# Design review: a minibinder against a bacterial helix-turn-helix protein

The target was a helix-turn-helix protein from Bacteria, and the sequence used may be one domain of it.

Target sequence: MHNLSADERKALIAQIDEALASNTMSIGEAIKKIRTELYGMNQNDYAKFINVSDKTLRDVEKGNTDARLSIINKLLAPGSFQVSARVVKRVI

Starting binder sequence, the first current lead: SEVLKLIEEAIKEVEKMKTEKEKRKAKRKIKKIIRKTEKLHDELVKSGKAEKKVLFALGVLKDALLEAKDDNREESLFTLKKLKEIVEKMQ

A model of the two together, with the target as the first chain:
Amino acid sequence: MHNLSADERKALIAQIDEALASNTMSIGEAIKKIRTELYGMNQNDYAKFINVSDKTLRDVEKGNTDARLSIINKLLAPGSFQVSARVVKRVI
Amino acid sequence: SEVLKLIEEAIKEVEKMKTEKEKRKAKRKIKKIIRKTEKLHDELVKSGKAEKKVLFALGVLKDALLEAKDDNREESLFTLKKLKEIVEKMQ
């Protein structure tokens, strides 16, 4: 099914979660990491799975798109992620 | 499809996981669904004719069910419901 152990999966998801929370990884980079490292899939196969074009997936991974939130959430869902928002703290 | 039926069965059982008694009962059924998922995956791989997206869907299903067995009900249910949407569009 996939090549990661349960422990390896948990560690990878924790890495992505921390990087997203600290803003050191974009949502597009997280999708790429889920696709490549969690599931080992090329863009063509992953795009076919989600039912989007290769261009759409490529653009989302690069951050060059205004894709629908529903599409972003589907791309993230295999890793158990969804889009959320946090308040931006003011620096005075 | 067989994949969609397994996903729907999985959602039904994970949704029941509220009390400790319900969790124990659901986990026994979830274990059975995992075995069915593995069997279907193996059969499709041996056939050599399954599309990669179908095999991927079975992998995501198994992972979501393992999350439920680890008491991550909300994570599992979110992923299962999105997977159902994805698989419905494969038909």

Every structure and every binding outcome below was computed; none was measured in an experiment.

1. The first candidate carried two substitutions, Thr37 to Lys and Lys89 to Arg, and was a poorer predicted binder than the current lead, which stayed in place. Thr37, on the binder's helix 2, had made only slight contact with the target's Met1. Lys89, on helix 4, sat near the target's Lys74, an unfavorable pairing of like charges. The model could not place this candidate reliably, so its new contacts are unknown. Arg is as positive as Lys, so the substitution at 89 probably offered no relief from that repulsion.

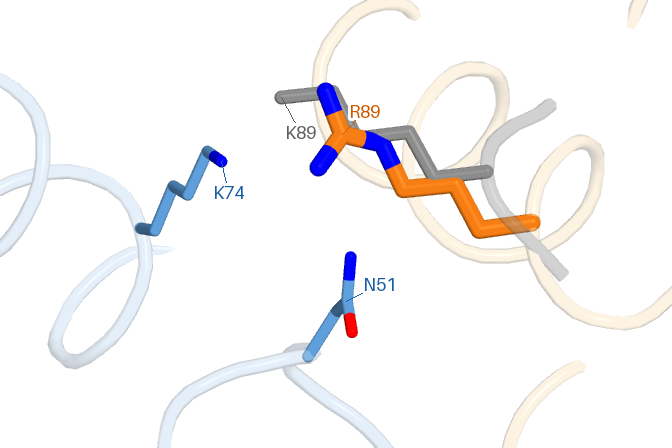
Close-up of Lys89 to Arg, with the old side chain in gray, the new one in orange, and the target's Asn51 and Lys74 in blue. The close-ups each come from a single predicted structure, whose polar contacts are dashed; the description keeps to bonds found in a majority of the models.

2. Lys53 to Gln and Phe56 to Ile were made together in the next candidate, and predicted binding was reduced. The current lead was kept. Both residues lie on the binder's helix 3. Lys53 had rested against the target's Phe49, while Phe56 had touched both Met41 and Phe49. No trustworthy pose came back for the pair, so the loss can't be assigned to either substitution. One possible factor is that Ile lacks the aromatic ring that Phe56 had placed against Phe49.

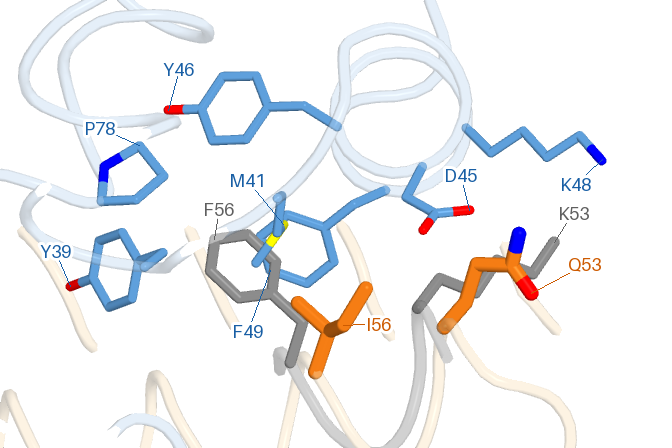
Close-up of Phe56 to Ile and Lys53 to Gln, with target residues including Met41, Asp45, Lys48 and Phe49.

3. The third candidate combined Leu58 to Gln with Ile86 to Val; by the model, it was less likely to bind than the current lead, which was retained. Leu58, on helix 3, had only grazed the target's Met1. Ile86, on helix 4, had packed against Phe49. The pose was again too uncertain to read. Val is smaller than Ile, so it may have filled the space beside Phe49 less well, but the polar Gln at 58 could equally have contributed.

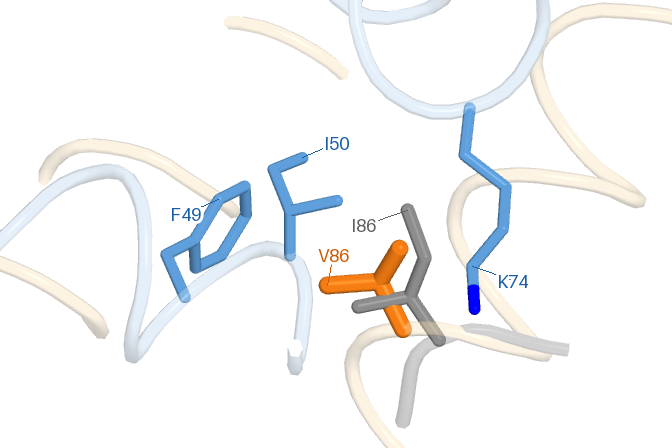
Close-up of Ile86 to Val, with the target's Phe49, Ile50 and Lys74.

4. Phe78 to Val, a single substitution on helix 4, had a large positive predicted effect, and this candidate became the current lead. Phe78 had packed on the target's Ala77, Phe81 and Gln82, near the end of its last helix and the loop that follows. Val78 instead touched Ser80 and Gln82. The list of contacts did not grow, so contact number doesn't explain the gain. A smaller side chain may simply have suited this part of the surface better than a bulky aromatic one.

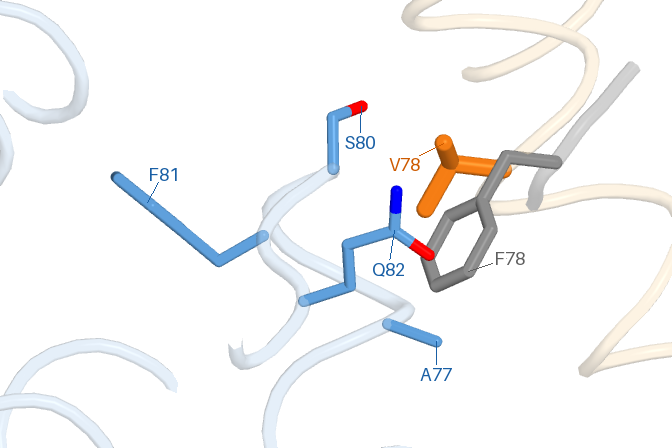
Close-up of Phe78 to Val, with the target's Ala77, Ser80, Phe81 and Gln82.

5. Asp63 to Asn and Lys82 to Met were tried together on that lead. The pair was predicted to be helpful, and the candidate was carried forward as the current lead. On helix 3, Asp63 had formed a salt bridge with the target's Arg9 and a hydrogen bond with Tyr39; Asn63 gave up the first and kept the second. On helix 4, Lys82 had packed on Ala77, and Met82 covered both Ala77 and Pro78. Met is uncharged and hydrophobic, which may suit those two nonpolar residues, though this candidate alone cannot divide the credit.

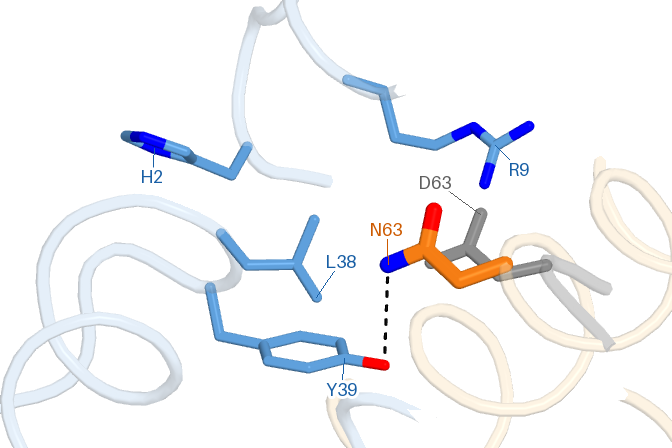
Close-up of Asp63 to Asn, with the target's His2, Arg9, Leu38 and Tyr39.

6. Next came Phe56 to Val on helix 3, a much poorer predicted binder than the current lead, which was left unchanged. Phe56 had packed on the target's Met41, Asp45 and Phe49. Val56 still reached Met41 and Phe49 but not Asp45. Neighboring contacts shifted too: Lys52 and Leu83 gained some, while Ala57 and Thr79 lost some. The likeliest reason is size, since Val is much smaller than Phe and would cover less of this hydrophobic patch.

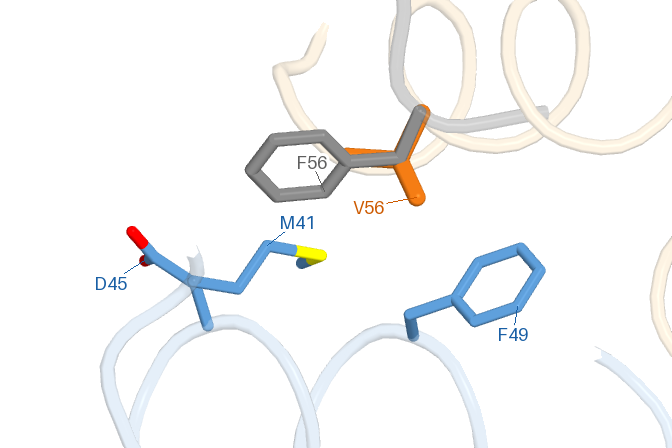
Close-up of Phe56 to Val, with the target's Met41, Asp45 and Phe49.

7. With Asn63 to Leu and Leu83 to Thr introduced together, predicted binding was strongly reduced, and the current lead stood. Asn63 had bonded to and packed against the target's Tyr39; Leu83, on helix 4, had made a marginal contact with Phe49. In the new model the binder sat differently on the target, with Leu63 against Asn73, Lys74 and Ala77 and Thr83 making no lasting contact. Leu cannot form a side-chain hydrogen bond, which may have helped to loosen the original arrangement, but the two substitutions were not separated.

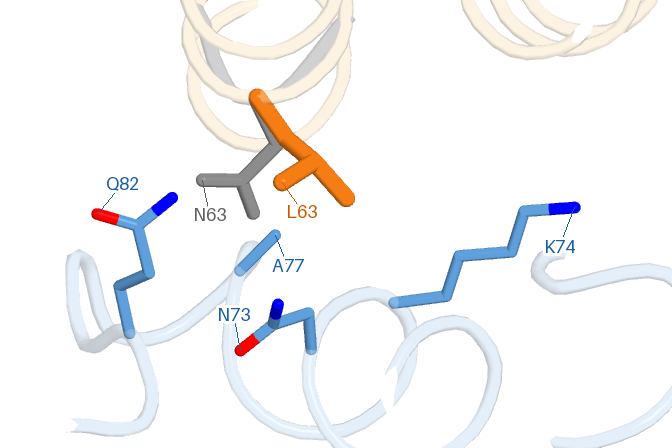
Close-up of Asn63 to Leu, with the old binder laid onto the new pose and the target's Asn73, Lys74, Ala77 and Gln82.

8. Ile86 to Met, made alone on helix 4, was predicted to be very harmful, so the current lead did not change. Both side chains packed on the target's Phe49 and Ile50, and the only recorded loss was a contact between the binder's Ala57 and Phe49. These contacts do not account for so large a drop. Met is longer and more flexible than the branched Ile, and it may have fitted this spot less snugly.

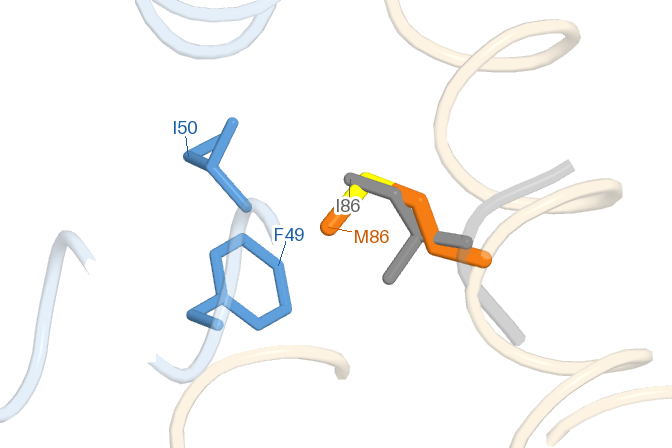
Close-up of Ile86 to Met, with the target's Phe49 and Ile50.

9. Val60 to Thr, on helix 3, made the candidate far less likely to bind, by the model, and the current lead was kept. The two side chains are close in size, and both packed on the target's Tyr39, Phe49 and Pro78. Around them, Leu83 gained contact with Phe49 while Ala57 lost it. With the direct contacts unchanged, polarity is the plausible difference: Thr brings a hydroxyl group to a largely hydrophobic site.

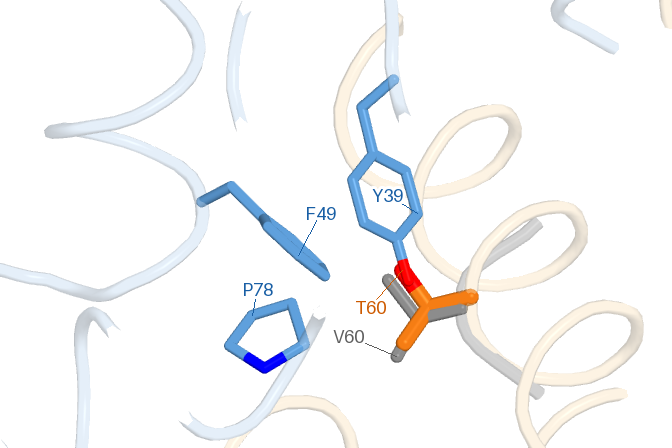
Close-up of Val60 to Thr, with the target's Tyr39, Phe49 and Pro78.

10. For Glu75 to Asp, at helix 4, the predicted effect was negative, and the candidate was not carried forward. Glu75 had used its own backbone to hydrogen-bond the target's Ser80, in the loop after the last helix. Asp75 kept that bond and also packed on Ser80. The contacts therefore give no reason for the loss. Asp has the same charge on a shorter side chain, so length may matter here, but that is a tentative reading.

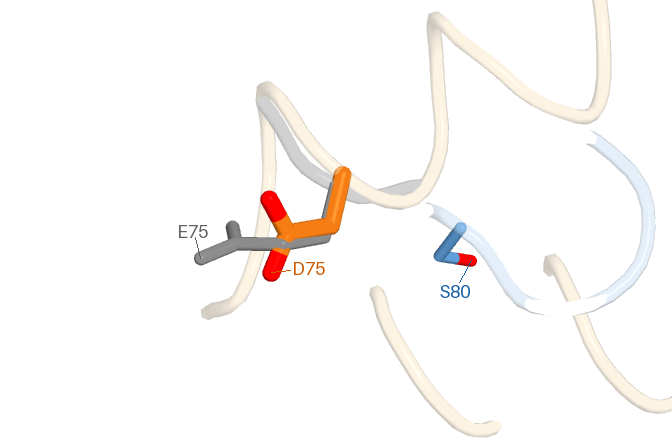
Close-up of Glu75 to Asp, with the target's Ser80.

11. Val45 to Ala was paired with Glu75 to Arg, and the result was a better predicted binder, which became the current lead. Position 45, on helix 2, had no lasting contact with the target before or after. At 75, the backbone hydrogen bond to Ser80 remained, and Arg75 also packed on that residue. Elsewhere, Leu83 gained contact with Phe49, while Ala57 lost its own and Thr79 lost a hydrogen bond to the backbone of Ser80. The longer Arg may have covered Ser80 better, but the contribution of Ala45 is unknown.

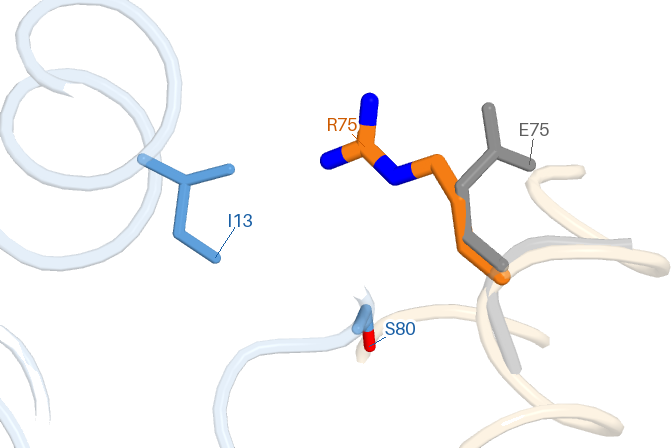
Close-up of Glu75 to Arg, with the target's Ile13 and Ser80.

12. Lys52 to Leu and Glu67 to Asp, both on helix 3, gave a much poorer predicted binder together, and the current lead remained. Lys52 had formed a salt bridge with the target's Asp45; Leu52 only brushed against it. Asp67 preserved Glu67's salt bridge with Arg9 and added a hydrogen bond to Ser80. Asn63 also gained bonds to Arg9, yet Asp70 lost its salt bridge there and Arg75 lost its backbone bond to Ser80. Removing the positive partner of Asp45 is a reasonable suspect, though not an isolated one.

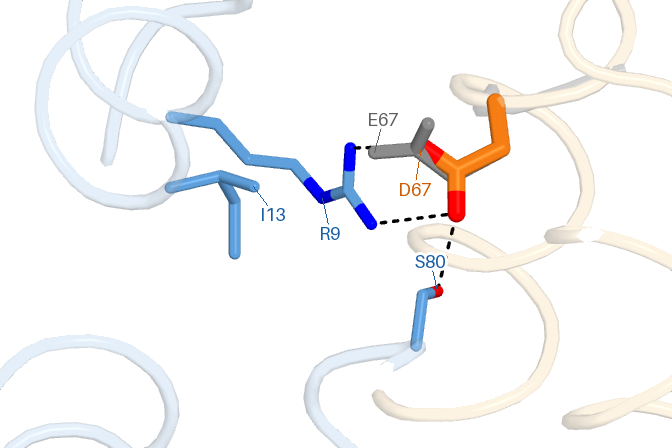
Close-up of Glu67 to Asp, with the target's Arg9, Ile13 and Ser80.

13. When Phe56 to Trp was tested alone, predicted binding was reduced, and the current lead was retained. Trp56 kept contact with the target's Met41 and Phe49, lost Asp45, and added Ile50 and Pro78. Meanwhile Val60 no longer touched Phe49 or Pro78, and Asn63 no longer packed on Tyr39. Trp is aromatic like Phe but larger, so it may have crowded its neighbors out of their places.

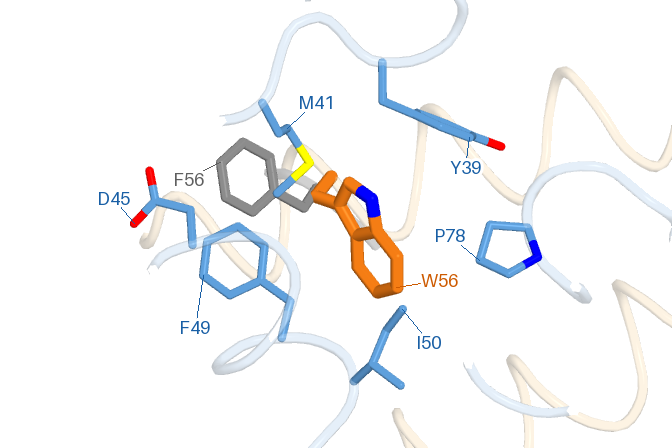
Close-up of Phe56 to Trp, with target residues including Met41, Asp45, Phe49, Ile50 and Pro78.

14. Asp70 to Ala and Arg75 to Lys were combined in a candidate that was far less likely to bind, by the model; it was set aside. Asp70, on helix 3, had made salt bridges with the target's Arg9 and Lys10, and Ala70 made no lasting contact. Lys75 kept both the backbone hydrogen bond to Ser80 and the packing there. Loss of the negative charge facing two positive residues is the more visible change, but the pair was not split.

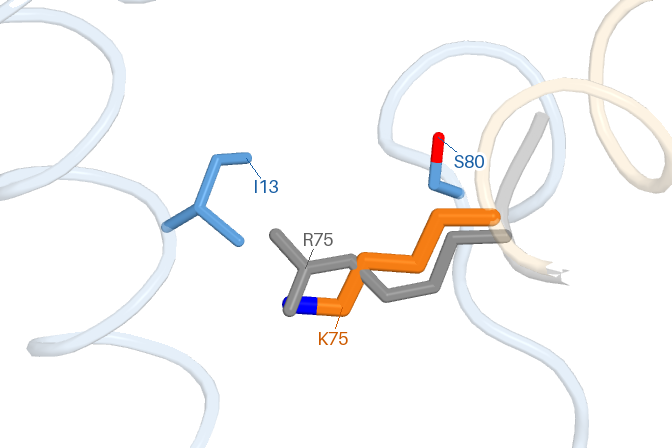
Close-up of Arg75 to Lys, with the target's Ile13 and Ser80.

15. Glu67 to Tyr came with Met90 to Leu, and the predicted effect was strongly negative. The current lead held. Glu67 had formed a salt bridge with the target's Arg9. Tyr67 instead packed on Ile13 and Ser80 and hydrogen-bonded the backbone of Gly79. On helix 4, Met90 had packed on Phe49, and Leu90 made no steady contact. An ionic contact and a hydrophobic one were thus lost together, and either may have contributed.

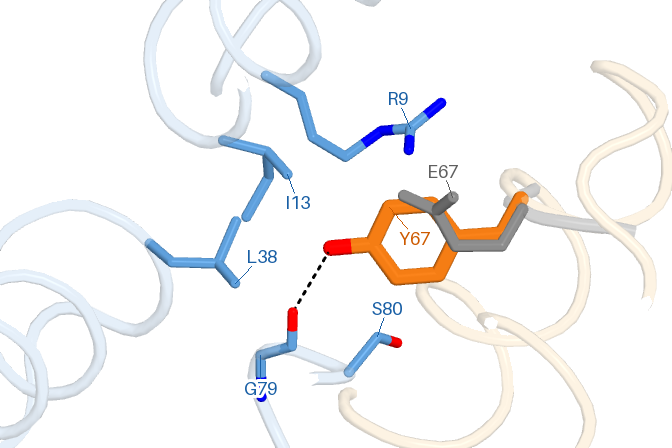
Close-up of Glu67 to Tyr, with target residues including Arg9, Ile13, Gly79 and Ser80.

16. His41 to Tyr and Arg75 to Phe were predicted to be very harmful as a pair, leaving the current lead in place. On helix 2, His41 had packed on the target's Met1 and hydrogen-bonded its backbone; Tyr41 touched His2 instead. Phe75 packed on Ala77, Ser80 and Gln82 but lost the backbone bond to Ser80. Asn63 also exchanged its contacts with Tyr39 for bonds to Arg9 and Pro78. A bulky aromatic at 75 may have disturbed the fit, although His41's lost bond is just as plausible a cause.

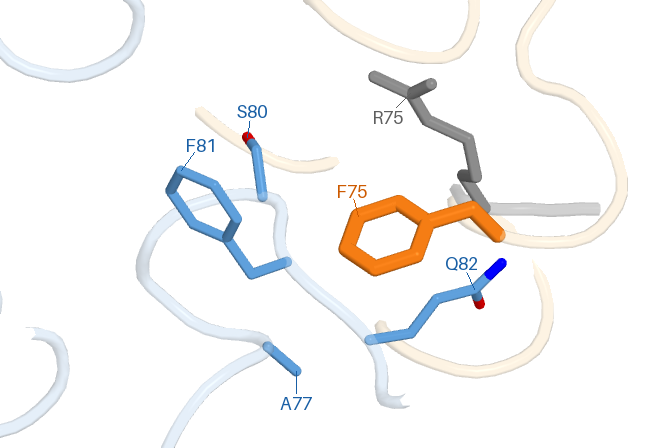
Close-up of Arg75 to Phe, with the old binder laid onto the new pose and the target's Ala77, Ser80, Phe81 and Gln82.

17. The candidate with Ala57 to Glu and Asp70 to Tyr was a much poorer predicted binder, and it was not adopted. Both positions are on helix 3. Glu57 packed on the target's Phe49, where Ala57 had made only faint contact, while Phe56 and Met90 lost their contacts with that residue. Tyr70 packed on Ala6 and Lys10 but could not replace Asp70's salt bridges with Arg9 and Lys10. The missing negative charge may have mattered, as may the charged Glu beside Phe49.

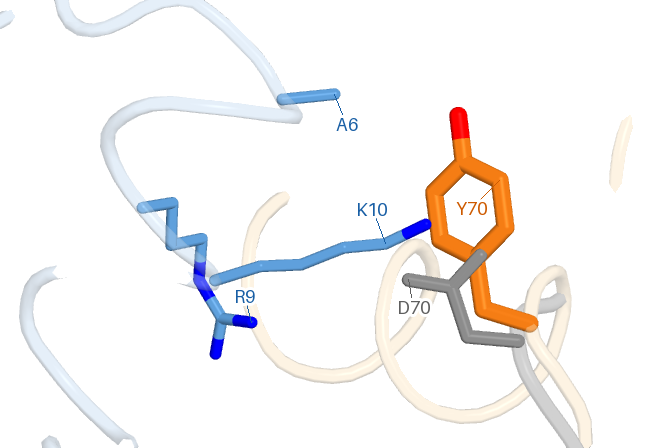
Close-up of Asp70 to Tyr, with the target's Ala6, Arg9 and Lys10.

18. Arg75 to Asp and Met82 to Lys, both on helix 4, sharply reduced predicted binding, and the current lead was unchanged. Asp75 retained the backbone bond to the target's Ser80 and the packing against it. Lys82 still touched Ala77 but lost Pro78, and Ile86 lost Ile50. Placing a charged side chain on this nonpolar patch may have been costly, but the reversal of charge at 75 was tested at the same time.

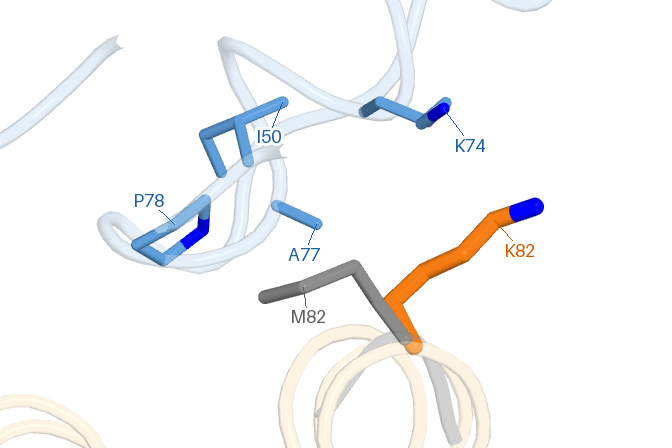
Close-up of Met82 to Lys, with the target's Ile50, Lys74, Ala77 and Pro78.

19. Met82 to Lys was then made by itself, and this candidate too was far less likely to bind, by the model, than the current lead. Lys82 packed on the target's Lys74 and Ala77, where Met82 had covered Ala77 and Pro78. Val78 lost Ala77 and Ile86 lost Ile50, while Thr79 gained a hydrogen bond to the backbone of Ser80. Lys82 sits against another positive residue and away from Pro78, which plausibly explains the drop.

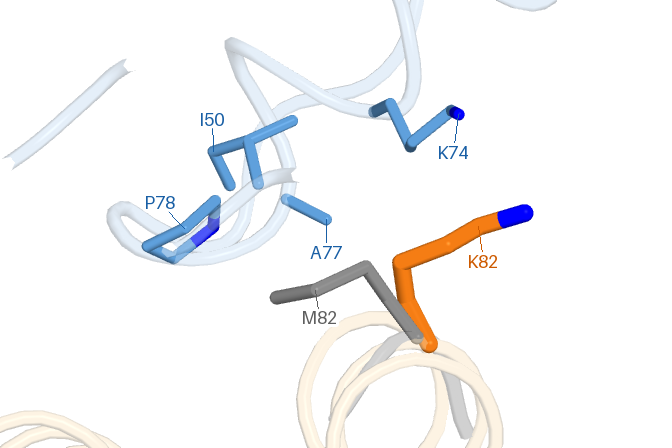
Close-up of Met82 to Lys on its own, with the target's Ile50, Lys74, Ala77 and Pro78.

The best design overall was the candidate from paragraph 11. It carried Val45 to Ala, Asp63 to Asn, Glu75 to Arg, Phe78 to Val and Lys82 to Met, and was a far better predicted binder than the starting design.

Final binder sequence: SEVLKLIEEAIKEVEKMKTEKEKRKAKRKIKKIIRKTEKLHDELAKSGKAEKKVLFALGVLKNALLEAKDDNRERSLVTLKMLKEIVEKMQ

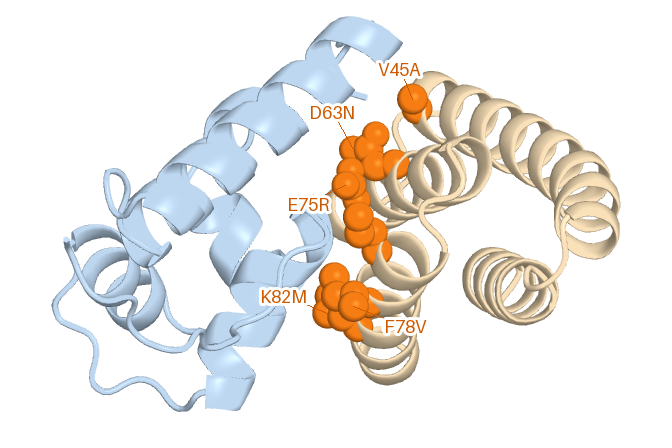
The whole final complex, with the target in pale blue, the binder in pale orange, and the side chains that differ from the start as orange spheres.

The predictions favor a binder that surrounds the target's Phe49 with well-fitted hydrophobic side chains. Position 56 favored Phe: Val and Trp each lost alone, and Ile lost in a pair. Position 60 favored Val over the similarly sized but polar Thr, and position 86 favored Ile over Met, with Val losing only in a pair. Near Ala77 and Pro78, Met was favored at 82 over Lys, and Val at 78 over Phe. The model thus gives little support to charge at 82 or an aromatic ring at 78.

At the charged edge, the lead kept Glu67 and Asp70 facing Arg9 and Lys10, and Lys52 facing Asp45. Replacing them accompanied large predicted losses, but always within pairs, so keeping these charges is a sensible default rather than a settled rule. Asn63, which bonds with Tyr39, arrived in a favorable pair, so an acid does not appear essential there. At 75, Arg likewise arrived in a favorable pair; Asp lost to Glu when tested alone, and Lys, Phe and Asp all lost to Arg in pairs. Because contacts often looked intact when predicted binding fell, a preserved contact should not be taken as proof that a substitution is harmless.